Engineer: The target is a bacterial PqqD family protein: MLSSKEAAPMYGSLSLSTRLQIPEGVVHRDLEGELVLLNLDTGIYFGLDPVGTRIWHLLETGRTLSQVVSMLLEEYDVTEAQGRQDLERFIGQMLEKGLIAIANETVS

The starting antibody Fv, numbered sequentially along each chain, is: VH: QVQLQQSGPELEKPGASVKISCKASGYTFTFYAINWVKQSHGKSLEWIGLIFELFDIISYNQKFRGKATLTVDKSSSTAYMDLLSLTSEDSAVYFCARDTWGLVSFGYWGSGTPVTVSS VL: DIELTQSPAIMSASPGEKVTMTCSASSSVKGFHWYQQKSGTSPKRWIYDASNLASGVPGRFSGSGSGNSYSLTISSVEAEDDATYYCQQQNVYLATFGSGTKVEIK

Where do they meet?

Analyst: The site spans target strand residues V27 to L31, V36 to L38 and G43 to G47, with loop residues E32 and L40 to T42. Heavy-chain Y32, A33, F52 and D99 surround target Y45, heavy-chain F31, L54 and F55 cover the strands around R29 and V36, and the light chain reaches the D41 loop. All structures and binding outcomes here are predictions from modelled interfaces, not measurements.

Engineer: What does light-chain V92P do in CDR-L3?

Analyst: It ranks higher and is carried forward. Proline rests against target D41 and T42 just as valine does, while heavy-chain W101 loses contact with target F46. Proline may steady the loop, but the contacts alone don't explain the gain.

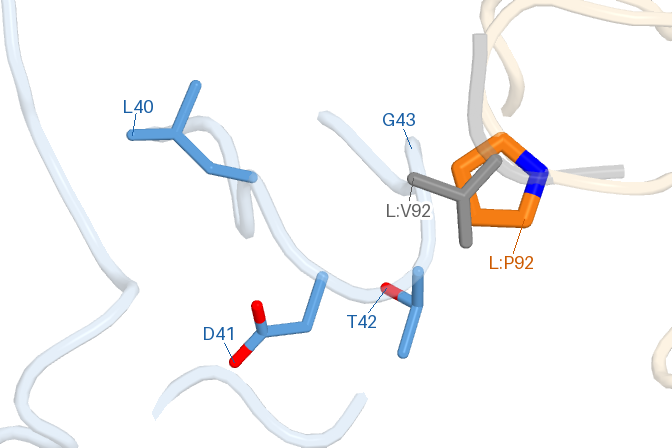
Light-chain V92P beside target L40 to G43, with the old side chain gray, the new one orange and target residues blue. Throughout, dashed lines are the polar contacts of just the one model drawn; the text goes by what most predictions agree on, which may be fewer bonds.

Engineer: And its neighbor, light-chain Y93W?

Analyst: The replacement is predicted to be neutral and is not kept. Tryptophan retains tyrosine's hydrogen bond to the target L40 backbone and adds packing against L38 and L40. However, the pose shifts and heavy-chain L103 leaves L38, so gains and losses may cancel.

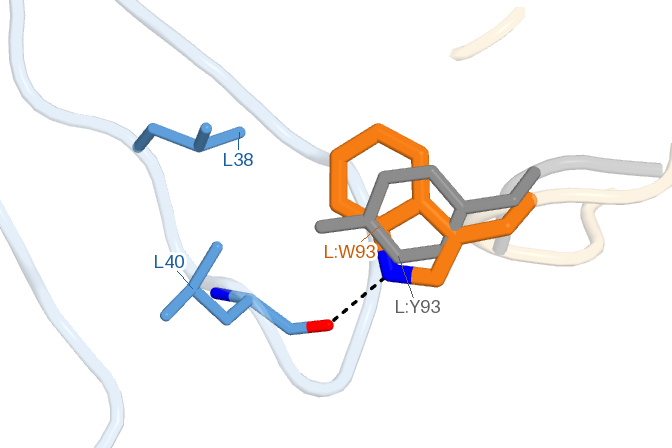
Light-chain Y93W with target L38 and L40.

Engineer: What about heavy-chain Y32A in CDR-H1?

Analyst: Computed binding stays about level, so tyrosine remains. Its ring lies against target Y45, which alanine only grazes, and heavy-chain L54 loses its backbone hydrogen bond to target R29. Neither contact seems indispensable here.

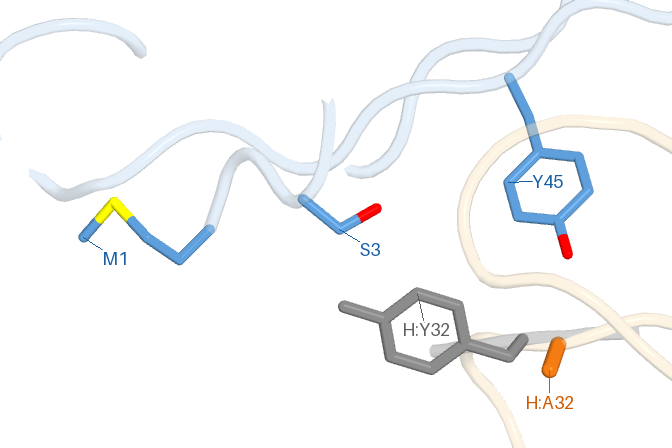
Heavy-chain Y32A with target M1, S3 and Y45.

Engineer: How does heavy-chain F52L fare in CDR-H2?

Analyst: It ranks lower than the best design so far. Leucine still meets target Y45, but heavy-chain Y32 no longer does. A flat aromatic ring probably fits that tyrosine better than a branched side chain.

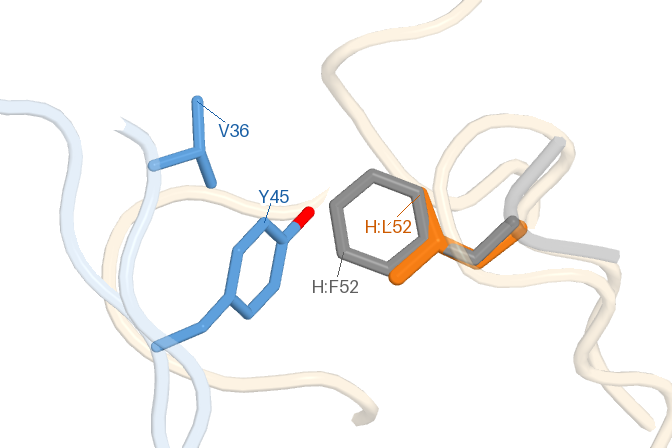
Heavy-chain F52L with target V36 and Y45.

Engineer: What happens with heavy-chain Y32N?

Analyst: The modelled interaction gets weaker. Asparagine keeps the contact with target Y45 and adds a hydrogen bond to it. Meanwhile, heavy-chain D99 and W101 lose backbone hydrogen bonds to Y45, and heavy-chain L103 leaves target L38. That rearrangement may cost more than the new bond supplies.

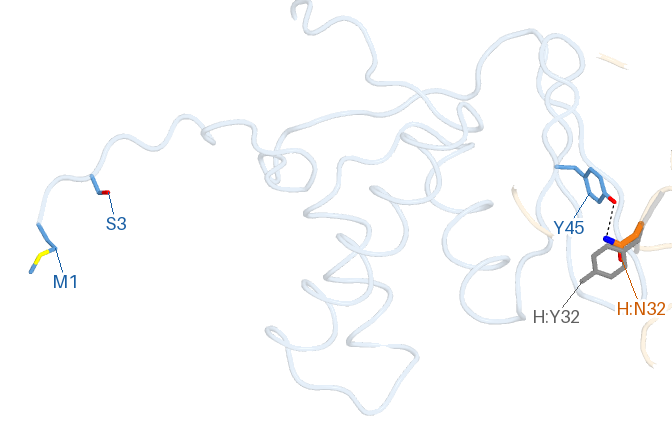
Heavy-chain Y32N with target M1, S3 and Y45.

Engineer: And heavy-chain T28L, also in CDR-H1?

Analyst: The ranking hardly moves, and threonine stays. Neither side chain holds a steady contact with the target, so the added hydrophobic surface appears to go unused.

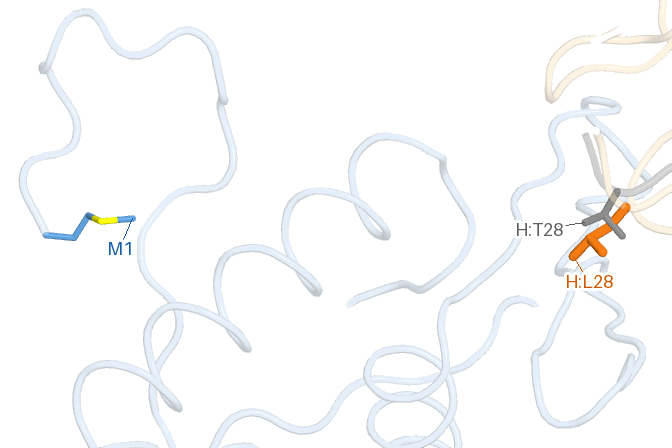
Heavy-chain T28L with target M1.

Engineer: What does heavy-chain D99S do in CDR-H3?

Analyst: It is predicted to diminish binding. Serine still hydrogen-bonds to target Y45, although aspartate's backbone bond is gone. Heavy-chain W101 gains packing, yet it and heavy-chain L103 lose their backbone pairings with target Y45 and G43, respectively. Aspartate may help hold the loop in shape against this strand.

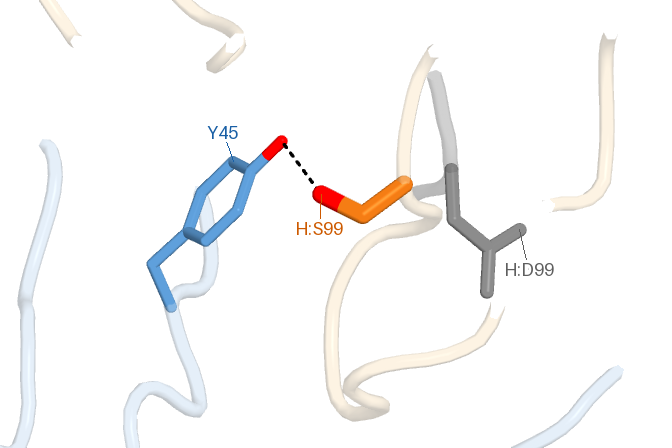
Heavy-chain D99S with target Y45.

Engineer: One position along, how about heavy-chain T100R?

Analyst: Predicted binding is essentially unchanged. Threonine and arginine both just brush target Y45, and the new positive charge finds no steady partner.

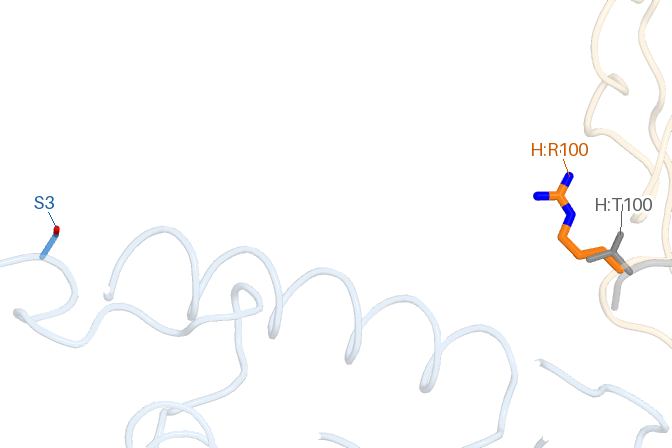
Heavy-chain T100R with target S3.

Engineer: Does light-chain Q90M in CDR-L3 change anything?

Analyst: This round comes out about even, and glutamine stays. Neither the polar amide nor the nonpolar methionine engages the target steadily. Heavy-chain contacts with target Y45 and L38 reshuffle without a net benefit.

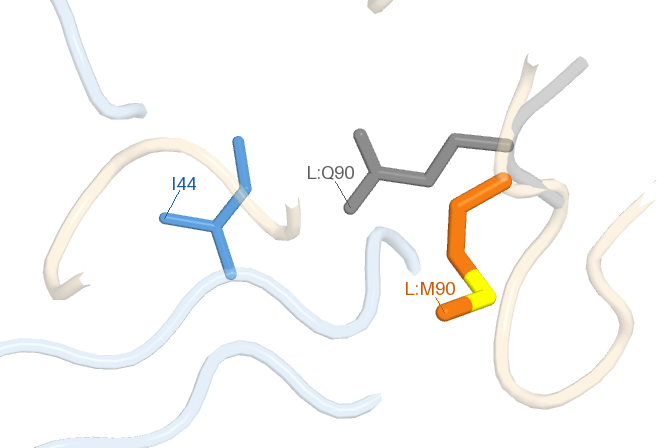
Light-chain Q90M with target I44.

Engineer: What about heavy-chain F52E?

Analyst: It ranks far lower. Phenylalanine sits against target Y45, whereas with glutamate the complex has no reliable modelled arrangement, so its contacts can't be interpreted. Burying a negative charge in place of a ring is a plausible cause.

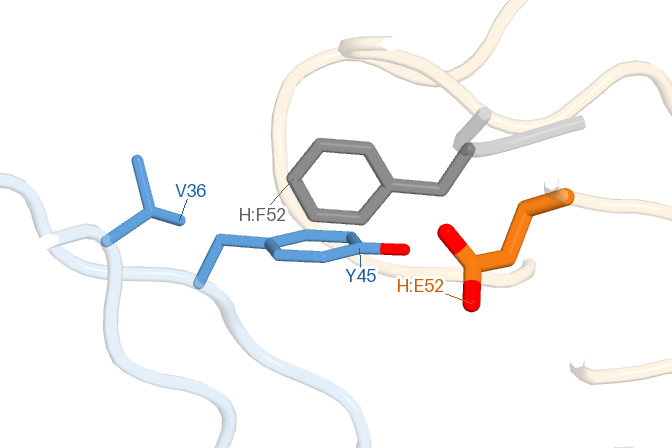
Heavy-chain F52E with target V36 and Y45.

Engineer: And heavy-chain T100S?

Analyst: It is predicted to be neutral, so threonine is retained. Serine, like threonine, only skims target Y45. With both a smaller and a larger side chain tolerated, this position seems to contribute little directly.

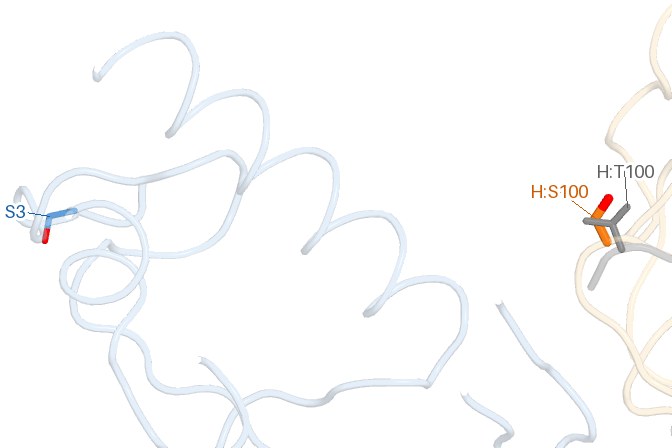
Heavy-chain T100S with target S3.

Engineer: How does heavy-chain F52K compare?

Analyst: Computed binding goes down. Lysine still reaches target Y45, but the pose moves, and heavy-chain Y32 loses its packing there and W101 its backbone pairing. Hydrophobic, acidic and basic replacements all falling short suggests that the ring itself matters.

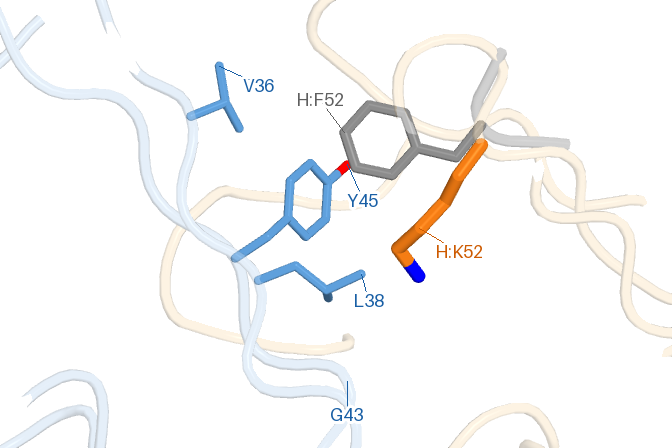
Heavy-chain F52K with target V36, L38, G43 and Y45.

Engineer: What is the result for heavy-chain Y32V?

Analyst: Valine is predicted to be deleterious. It still touches target Y45, but the pose shifts, with the same backbone bonds and target L38 contact lost as with asparagine. Since alanine is tolerated, losing the ring cannot be the whole explanation.

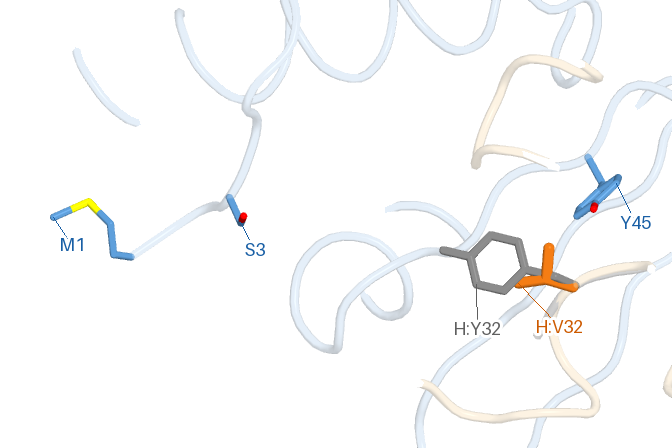
Heavy-chain Y32V with target M1, S3 and Y45.

Engineer: What about heavy-chain F31R in CDR-H1?

Analyst: This is predicted to boost binding, and it joins light-chain V92P in the best design so far. Arginine keeps phenylalanine's contacts with target L31 and V36, and adds packing against G47, a salt bridge to E34 and a hydrogen bond to the L48 backbone. Its long stem appears to serve the hydrophobic patch while its charged tip reaches polar partners, outweighing the loss of the heavy-chain L54 bond to target R29.

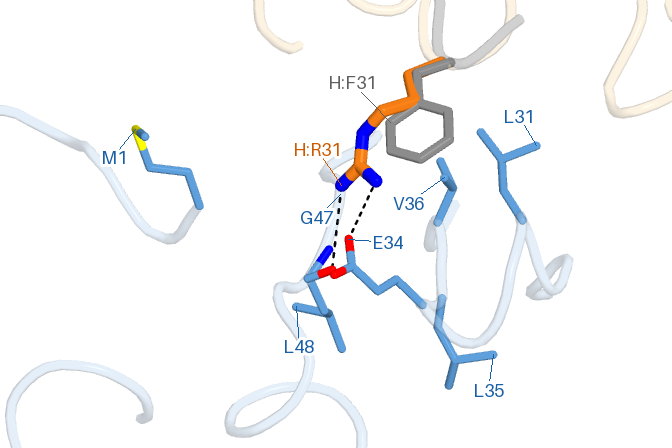
Heavy-chain F31R with target M1, L31, E34, L35, V36, G47 and L48.

Engineer: On that background, what does heavy-chain W101D do in CDR-H3?

Analyst: The modelled interaction gets stronger, and aspartate is carried forward. Tryptophan pairs with the target Y45 backbone and leans on F46, while aspartate only grazes I44. Elsewhere, heavy-chain T28 and L54 gain contact with target L31, and L54 regains its bond to R29. The salt bridge from heavy-chain R31 disappears, as does packing by heavy-chain A33 on target Y45 and L103 on L38. Removing bulk may let the other loops settle, though this mixed exchange doesn't clearly explain the gain.

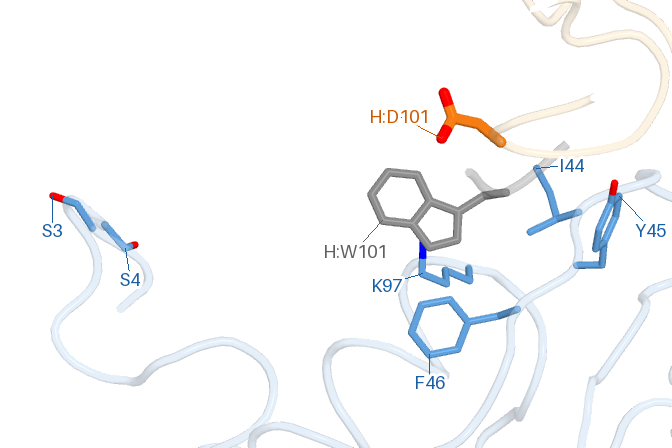
Heavy-chain W101D with target S3, S4, I44, Y45, F46 and K97.

Engineer: And heavy-chain Y32I?

Analyst: It ranks below the best design so far. Isoleucine maintains contact with target Y45, while heavy-chain L54 loses its bond to target R29. Alanine loses that bond without penalty on the earlier background, so the contacts leave this result unexplained.

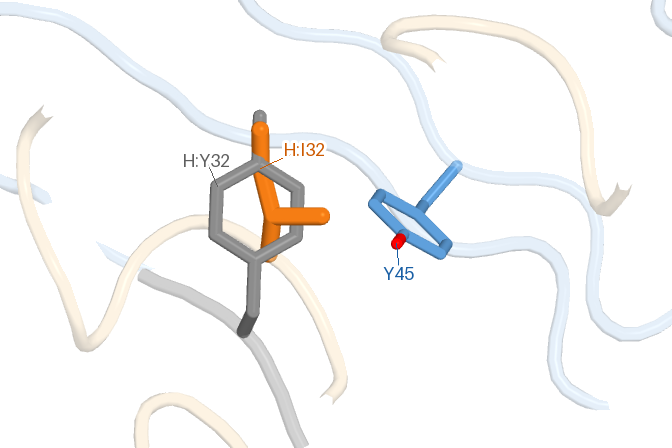
Heavy-chain Y32I with target Y45.

Engineer: What happens with heavy-chain F55L in CDR-H2?

Analyst: Computed binding drops sharply. Phenylalanine spans target V27, H28, R29, V36 and L38, whereas leucine reaches only R29 and L38. The neighboring heavy-chain L54 also loses its bond to R29. Leucine seems too small to cover this patch across two strands.

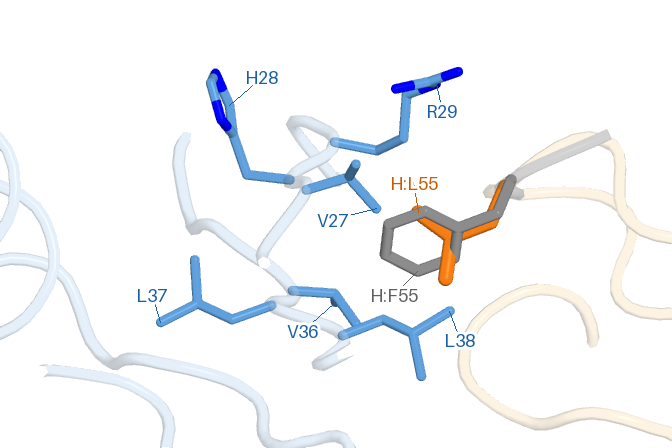
Heavy-chain F55L with target V27, H28, R29, V36, L37 and L38.

Engineer: And heavy-chain F55W?

Analyst: It too ranks far lower. Tryptophan keeps all of phenylalanine's partners and adds target L37, but heavy-chain L54 loses its bond to target R29, and heavy-chain L103 loses both backbone pairing and packing with target G43. The larger ring probably displaces the surrounding loops, so fit seems to matter more than coverage.

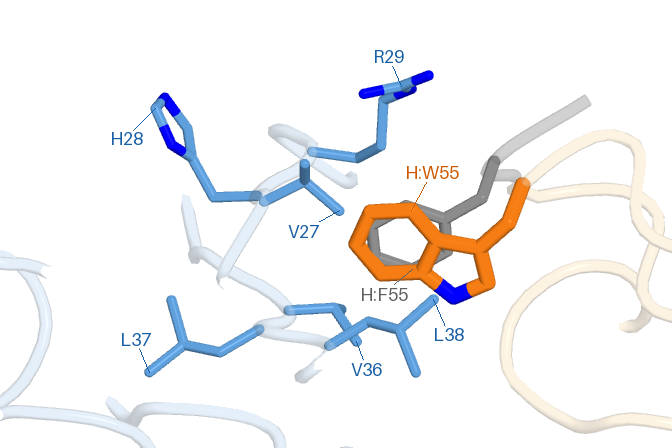
Heavy-chain F55W with target V27, H28, R29, V36, L37 and L38.

Engineer: Which design is best overall?

Analyst: The one with light-chain V92P and heavy-chain F31R+W101D. It ranks far higher than the start and has a confidently predicted interface: VH: QVQLQQSGPELEKPGASVKISCKASGYTFTRYAINWVKQSHGKSLEWIGLIFELFDIISYNQKFRGKATLTVDKSSSTAYMDLLSLTSEDSAVYFCARDTDGLVSFGYWGSGTPVTVSS VL: DIELTQSPAIMSASPGEKVTMTCSASSSVKGFHWYQQKSGTSPKRWIYDASNLASGVPGRFSGSGSGNSYSLTISSVEAEDDATYYCQQQNPYLATFGSGTKVEIK

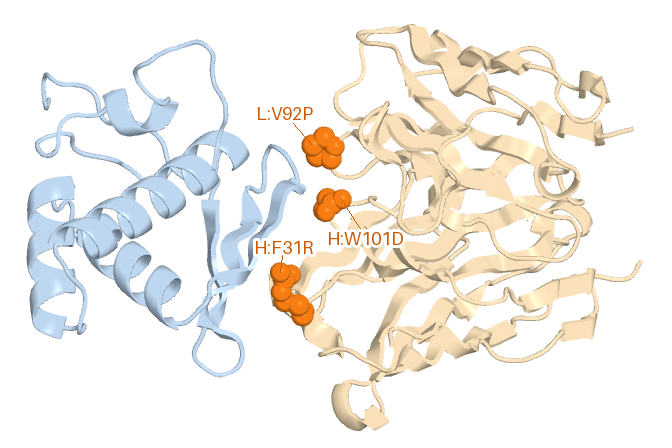
The whole final complex, with the target pale blue, the binder pale orange and side chains that differ from the start as orange spheres.

Engineer: So what does this target want from a binder?

Analyst: The predictions favor two well-fitted phenylalanines: heavy-chain F52 against target Y45, and heavy-chain F55 across target V27 to R29, V36 and L38. They also favor aspartate at heavy-chain 99, which hydrogen-bonds to Y45. Backbone bonds from heavy-chain A33, L54 and L103 to target Y45, R29 and G43, respectively, complete the core.

Around it, they favor proline at light-chain 92 beside target D41 and T42, and aspartate over tryptophan at heavy-chain 101. Arginine is preferred at heavy-chain 31, though only its packing against target L31 and V36 persists in the final model. The replacements at heavy-chain 28 and 100 and light-chain 90 and 93 make little difference.

They disfavor leucine or a charge at heavy-chain 52, a smaller or larger side chain at 55, serine at 99, and asparagine, valine or isoleucine at 32, where tyrosine or alanine serves. An added contact is no guarantee of better predicted binding, particularly when backbone pairing is lost elsewhere.